How does an antibody hold a surface that is greasy in the middle and charged around the rim? That is the problem posed by this target, a DUF1832 domain-containing protein from Bacillaceae. Two stretches of its chain form the site. One, from E20 to T38, supplies L21, M23, L31 and A34; the other, near the C-terminus, supplies F116, F117, L119 and L120. Around this oily ground sit the acids E20, E22, D27, D113 and E121, with K35 and H123 among them. A binder must bury the grease without stranding a charge, and answer the acids where it can.

The target's sequence is: MAGMKLSKNGFEILQRVMAELEMERPDVLRLAFAKGLTESELIQEREKEEMANIDIPVSVIAKGDDIVLIKHLLIDKVQTQINDEALDKLIISCIEQGLEIMNEELNQLTGADSYFFYLLEKHGIA

The binder is an antibody Fv, a VH paired with a VL, and its residues are numbered straight along each chain as shown. The starting sequences are: VH: QVQLQESGPGLVKPSETLSLTCTVSGGLVSRALLSWIRQPPGKGLEWIGYILGFWLRMYNPSLKSRVTISVDTAKNQFSLNLNSVTAADTAVYYCARLLVTYDESSGHYEIEHVWGQGTPVTVSS VL: DIVMTQSPLSLPVTPGEPASMSCRSSQSLFYGEGYNLLDWYLQKPGQSPQLLIYLASNRASGVSDRFSGSGSGTNFTLKISRVEAEDVGVYYCMQLKKPRFTFGPGTKVDIK

In silico complex, binder last:
């Protein structure tokens, strides 16, 4: 069906990251997807959980020609072919796991730290 | 020493797409923050947007609907596409590469922020 | 967004004398253990900007020790101990605390 559902816990983290970075929701969702895809060892199917009343269009993550690239990256990660229904589930699982990773990173920072500068240092290797 | 060089057309017609490429030498495009900045005649600096690998992509909200930044790691290049240009898009366009590192031997953060020479772009009929 | 302001906007100088300029941010740029997330750039006439001072007080590679940066939180100062003709240009500050980078309007340094 249209849109992907985010858990209530994921939505709370999303709002936290949006506030910390002063970034719009689509930008944080893309960051979360990237973190989940690259920093999780395994992309796992979500257990039943309370869901936020929010629909996320797949086009936030993958639109136009980007859909082919994103699907290929996910196939490489999970080592199997992906139909359209599985694609949506994997995308939202990456986002949820990425949000959890970002939440843990934020929890380790002191009140004076900048999460943006942490991300620059962590991901800006020469 | 890291060096950046912009390339592309200096004259673009209104409503067309401005396409610029930045070639990086002496450093990699991967894992660095890669940005485009512009400076209209006689005015200050305006960031257009940037990309940090797969993780982060930010565009100036006033340009976001018209702008795309892309990276070609094989060629060690990154590019700017700005659609539907008007005279207001006339400016010198700069590319830049920002790198933050932690030097364990000194215990300090270091920043490298290298800009290209800039390329003037005029939007005119 | 973090608003950056600079004063003066125009700074006439005499070679051999010291010069000083300010940058102010609408939010604290403080980051842990004494760092402040502010960079200074010099754009000489006809050239692109070049990094001069990073993290408020650190000179970039190749920058003369005549330049020094100081300040913390929301107020920052760039000083030139002894102005030379090649120091002419526009000095910009920029914050790195938030993803939407913002520049100050610049301080234009000219020989009197």

Every structure and every verdict here is a model's prediction; nothing has been measured at the bench.

In the starting model, VH brings the CDR-H2 residues Y50, L52, F54, W55, L56 and M58 to the target's grease, and V100 and Y109 of CDR-H3 join them. VL lays Y31, L37, L55, P99 and F101 around the target's F116 and F117, while its K98 forms a salt bridge with the target's E22.

## G32K in VL

Where does the candidate carrying G32K stand relative to the working design in predicted binding? Level with it, so the working design stays as it is. G32 lies in CDR-L1 and only grazes the target's A112 and D113. The lysine that replaces it finds no lasting contact at all. Lysine could in principle answer the acid of D113, but in this model it does not, and a residue that did little before has little to lose.

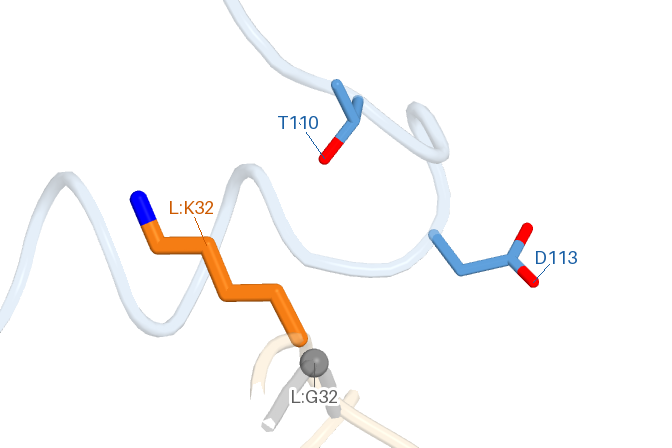
The G32K substitution in VL, with the target's T110 and D113. Each close-up shows one of several predicted models, with close polar atoms joined by dashes; only those that persist from model to model count as bonds in the text.

## F54V in VH with G32W in VL

Does this pair of substitutions hurt the predicted binding? Yes, it is expected to bind less well, and the working design is kept. F54, in CDR-H2, reaches a greasy group on the target: F33, A34, L37 and L73. Valine in its place keeps only A34. In CDR-L1, W32 does no more than brush A112, much as the glycine did. The likelier reason is the smaller side chain at 54, which covers less of the target's grease, but the two changes came together and their effects cannot be separated.

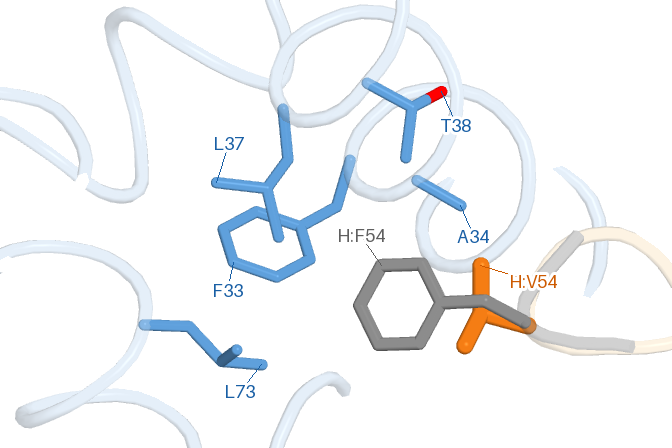
The F54V substitution in VH, with the target's F33, A34, L37, T38 and L73.

## W55F in VH

What change in affinity is expected from W55F alone? None to speak of, and the working design keeps its tryptophan. W55, in CDR-H2, packs against the target's A34, K35 and H123 and hydrogen-bonds to T38. Phenylalanine cannot make that hydrogen bond, yet it holds the same three neighbours and adds L31, which the neighbouring L56 of VH now touches too. Perhaps the added greasy contact pays for the lost polar one.

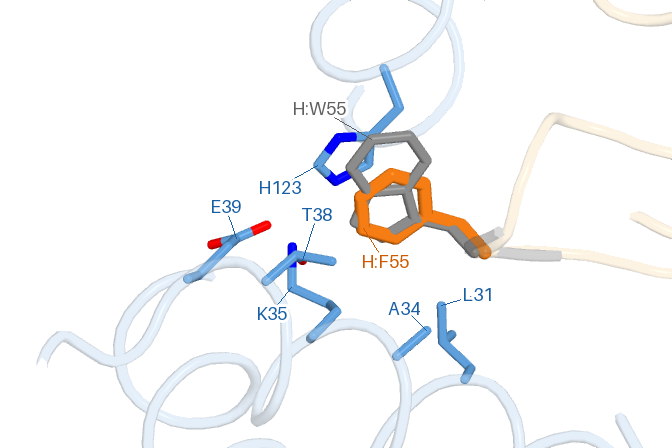
The W55F substitution in VH, with the target's L31, A34, K35, T38, E39 and H123.

## Q27N and L55F in VL

Is this candidate predicted to bind the target more strongly? No, it appears to bind more weakly, and the working design stands. Q27, in CDR-L1, barely reaches the target's E22, and the shorter asparagine does not reach it steadily. L55, in CDR-L2, packs on F117, and so does the phenylalanine that follows it. The clearer losses lie over in VH: F54 lets go of L73, W55 loses its hydrogen bond to T38, and V100 no longer packs on F117. An aromatic at 55 may be too bulky for its surroundings, though with two substitutions at once that is only a suggestion.

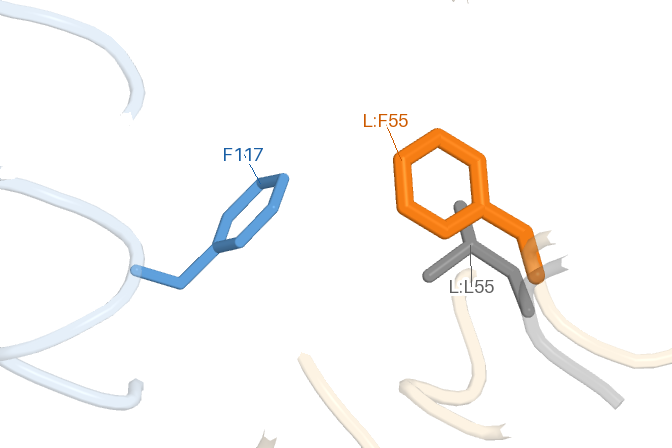
The L55F substitution in VL, with the target's F117.

## M58T in VH with K97M in VL

What is the verdict on this pair: a help, a hindrance or neither? A hindrance, by prediction, so nothing is carried forward. M58, in CDR-H2, packs on the target's M23 and D27; the smaller, more polar threonine only skims M23. In CDR-L3, K97 forms a hydrogen bond to S114 through its backbone, and M97 keeps that bond, since changing a side chain need not disturb it. It even adds packing on S114. Elsewhere in VH, F54 loses L37 and L73, and W55 trades its bond to T38 for packing on L31. The lost grease at 58 may matter most, but the pair leaves that unproven.

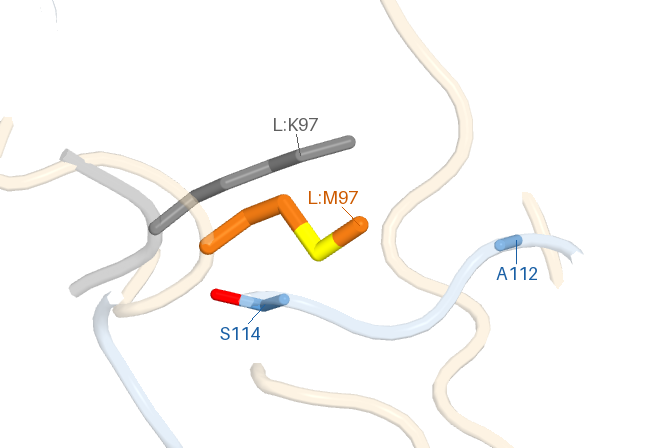
The K97M substitution in VL, with the target's A112 and S114.

## Y31W and L96P in VL

Is predicted binding preserved, improved or reduced by these two? Reduced, and the working design remains. Yet look at the contacts. Y31, in CDR-L1, packs on the target's D113, S114 and F117, and W31 packs on the same three. In CDR-L3, L96 lightly touches F116, and P96 lightly touches F116 and F117. Nothing in this list accounts for the decline. The cause may lie in something a contact list does not record, and neither substitution can be singled out.

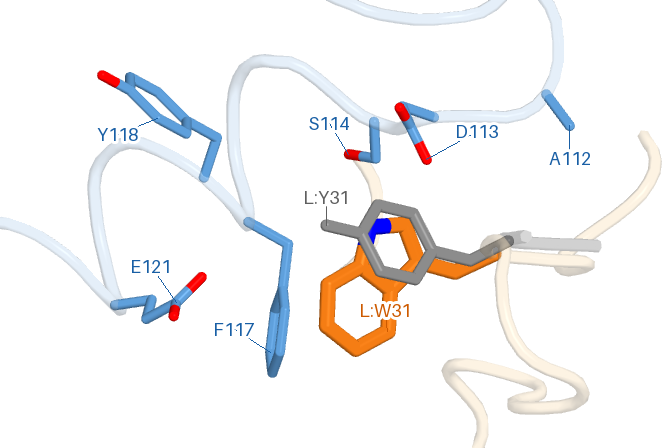
The Y31W substitution in VL, with the target's A112, D113, S114, F117, Y118 and E121.

## Y102W in VH with R100N in VL

Where does this candidate stand relative to the working design? Level with it, as far as the model can tell, so the working design does not change. Y102, in CDR-H3, makes slight contact with the target's E121, and tryptophan does the same. R100, in CDR-L3, grazes E22, while asparagine has no steady contact. One might expect an arginine beside an acid to be valuable, but here it was hardly engaged, which may be why its removal costs so little.

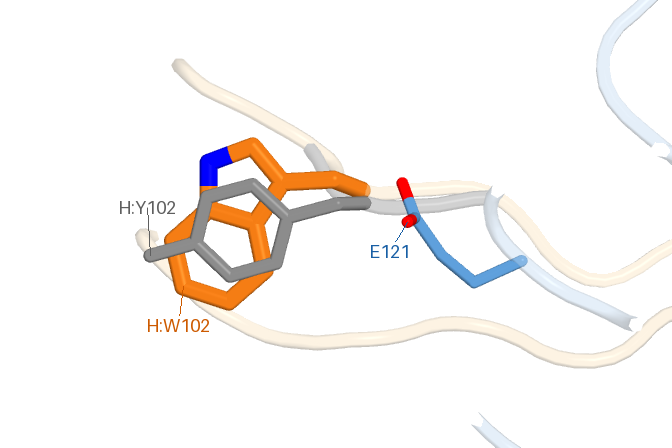
The Y102W substitution in VH, with the target's E121.

## L56Y in VH with K98D in VL

Does this pair hurt the predicted binding? Yes, and by a large margin; the working design is retained. L56, in CDR-H2, sits against the target's M23 and F116. K98, in CDR-L3, packs on E22, forms a salt bridge with it, and hydrogen-bonds through its side chain to the backbone of E20. With both replaced, the model no longer settles on a believable placement, so there are no new contacts to read. Aspartate puts a negative charge where the target is already negative, a plausible reason for the collapse, though the larger, more polar tyrosine at 56 may share the blame.

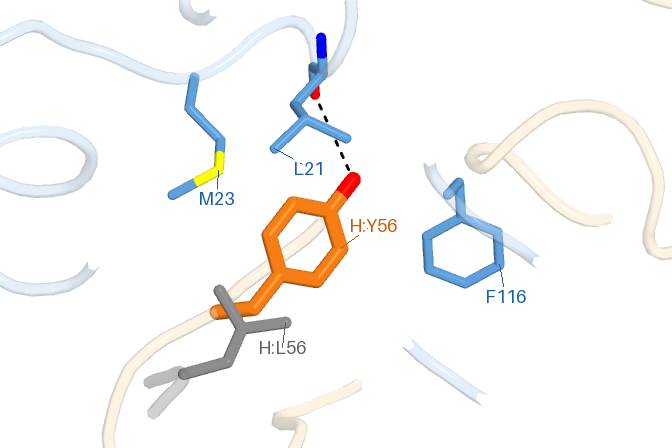
The L56Y substitution in VH, with the target's L21, M23 and F116.

## L52F in VH with L96I in VL

What change in affinity is expected here? An increase, and this candidate becomes the working design. L52, in CDR-H2, packs on the target's L120 and H123; F52 keeps both and adds G124. In CDR-L3, I96 packs firmly on F117, where L96 had only touched F116. L56 of VH also gains L31, while W55 gives up its hydrogen bond to T38. The wider greasy contact probably outweighs that lost bond, but the credit belongs to the pair.

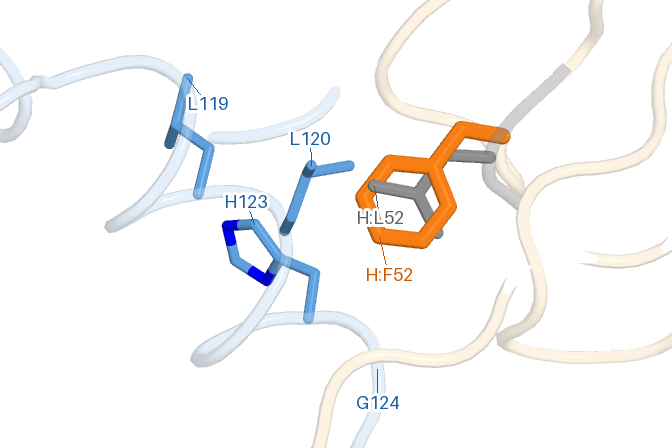
The L52F substitution in VH, with the target's L119, L120, H123 and G124.

## W55R in VH with L37F in VL

Is this candidate predicted to bind more strongly than the new working design? No, it appears far weaker, and is set aside. W55 now packs on the target's L31, A34 and H123, while L37, in CDR-L1, packs on F117. After the change the model finds no placement it trusts, so the new contacts are unknown. A likely reason is the charge of arginine, which is costly to bury against L31 and A34 and has K35, another positive charge, close by. What L37F contributes remains hidden.

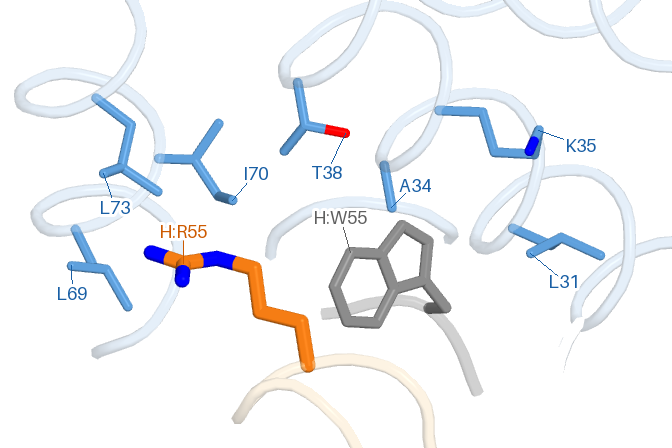
The W55R substitution in VH, laid onto the earlier design's pose, with the target's L31, A34, K35, T38, L69, I70 and L73.

## P99D and F101Y in VL

What is the verdict on this pair in CDR-L3? A hindrance, and a large one by prediction; the working design holds. P99 packs on the target's L21, M23 and F116, and F101 packs on F116 as well. Once both change, the predicted complex loses any dependable arrangement. Aspartate would set a charge among greasy side chains, with the target's E20 and E22 near at hand, and that is the plainer suspect. Tyrosine differs from phenylalanine only by a hydroxyl, but its share cannot be measured here.

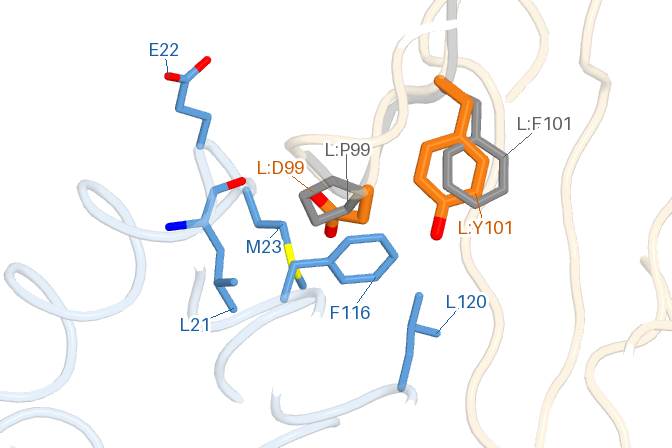
The P99D and F101Y substitutions in VL, laid onto the earlier design's pose, with the target's L21, E22, M23, F116 and L120.

## R31S and W55F in VH

Is predicted binding preserved, improved or reduced? Improved, and both substitutions enter the working design. R31, in CDR-H1, hydrogen-bonds to the backbone of the target's H123 and packs on I125. S31 still packs on I125, and now the two residues bond backbone to backbone. F55 keeps L31, A34 and H123 and adds K35. When W55F was tried alone, it made no real difference; by now the tryptophan had already lost its bond to T38, so phenylalanine perhaps had less to give up. Whether serine, phenylalanine or their combination brings the gain is not settled.

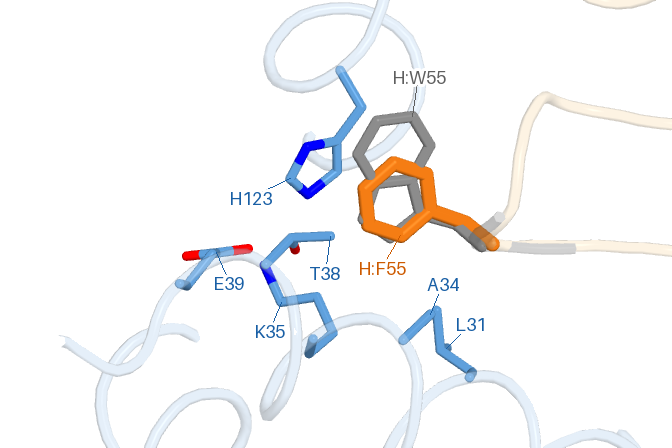
The W55F substitution in VH, with the target's L31, A34, K35, T38, E39 and H123.

## R57E in VH with Y31F in VL

Where does this candidate stand relative to the working design? Level with it, so neither substitution is adopted. R57, in CDR-H2, only brushes the target's D27, and E57 does likewise. Two acids side by side sound unpromising, but so light a contact may carry little weight. In CDR-L1, F31 packs on D113, S114 and F117 exactly as Y31 did, which suggests that the ring matters more than the hydroxyl.

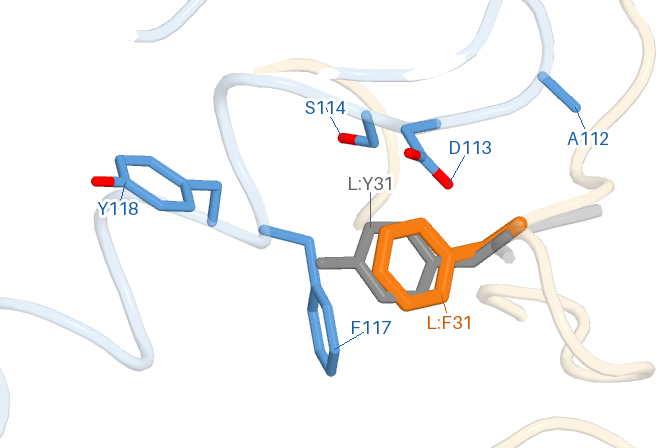
The Y31F substitution in VL, with the target's A112, D113, S114, F117 and Y118.

## F52L and F55W in VH

Does putting the two original residues back hurt the predicted binding? Yes, badly, and the working design keeps its phenylalanines. F52 packs on the target's L119, L120, H123 and G124; L52 holds only L120 and H123. W55 regains its hydrogen bond to T38 but loses L31 and K35. The damage spreads: S31 of VH loses both its bond to I125 and its packing there, and L56 loses L31. One regained polar bond evidently does not make up for so much lost contact, though the two reversals cannot be told apart.

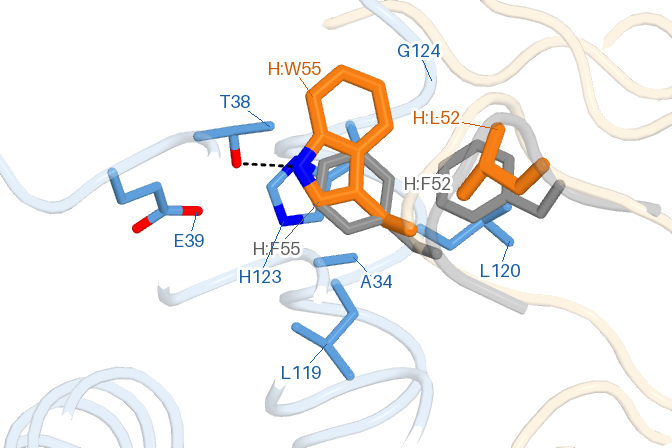
The F55W and F52L substitutions in VH, with the target's A34, T38, E39, L119, L120, H123 and G124.

## F101L in VL

What change in affinity is expected from F101L on its own? An increase, and the leucine is carried forward. In CDR-L3, F101 packs on the target's F116, and L101 does the same. The new contact appears across in VH, where L33 now packs on L120. Perhaps the smaller side chain lets the two chains settle a little differently, but the contacts do not prove it. Since this substitution came alone, the predicted gain is its own.

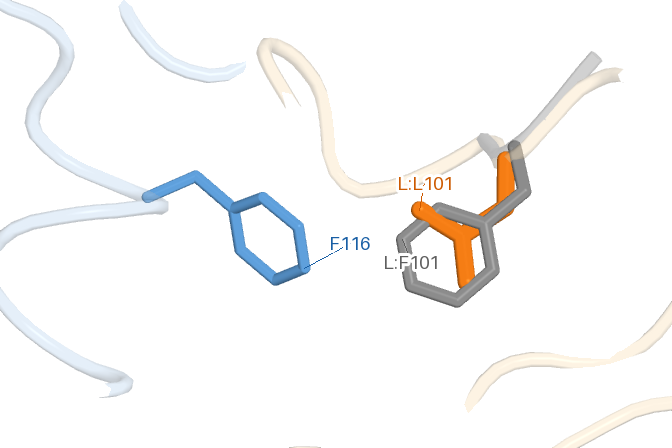
The F101L substitution in VL, with the target's F116.

## The design that stands

The best design overall is thus the start plus R31S, L52F and W55F in VH, and L96I and F101L in VL. It is predicted to bind far better than the start. Its sequences are: VH: QVQLQESGPGLVKPSETLSLTCTVSGGLVSSALLSWIRQPPGKGLEWIGYIFGFFLRMYNPSLKSRVTISVDTAKNQFSLNLNSVTAADTAVYYCARLLVTYDESSGHYEIEHVWGQGTPVTVSS VL: DIVMTQSPLSLPVTPGEPASMSCRSSQSLFYGEGYNLLDWYLQKPGQSPQLLIYLASNRASGVSDRFSGSGSGTNFTLKISRVEAEDVGVYYCMQIKKPRLTFGPGTKVDIK

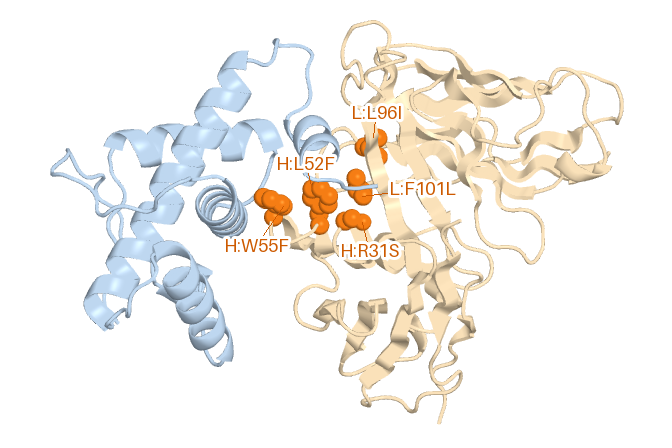
The whole final complex, target in pale blue and binder in pale orange, with the side chains that differ from the start shown as orange spheres.

## What this target wants

So what do the predictions favor? Above all, a greasy CDR-H2. Position 52 favors phenylalanine against the target's L119, L120 and H123, and position 55 an uncharged aromatic against L31 and A34. Phenylalanine at 55 was neutral alone and part of a gain later; arginine there belonged to a collapse. Large F54 and greasy L56 and M58 look worth keeping, though each was changed only alongside something else.

On VL, the target's F116 and F117 want compact, greasy partners: I96, P99 and L101, with leucine at 101 the best supported because it was tested alone. Position 31 wants an aromatic ring, and phenylalanine appears to serve as well as tyrosine, while tryptophan came with a loss. K98 answers the acid of E22 and is best left positive.

What should be avoided? Charge buried in the grease, negative charge beside E20 and E22, and trimming the side chains that cover the oily ground. At the rim, where G32, R57 and R100 of the starting design barely met the target, substitutions promise little, for even a well-chosen charge needs a partner it actually reaches.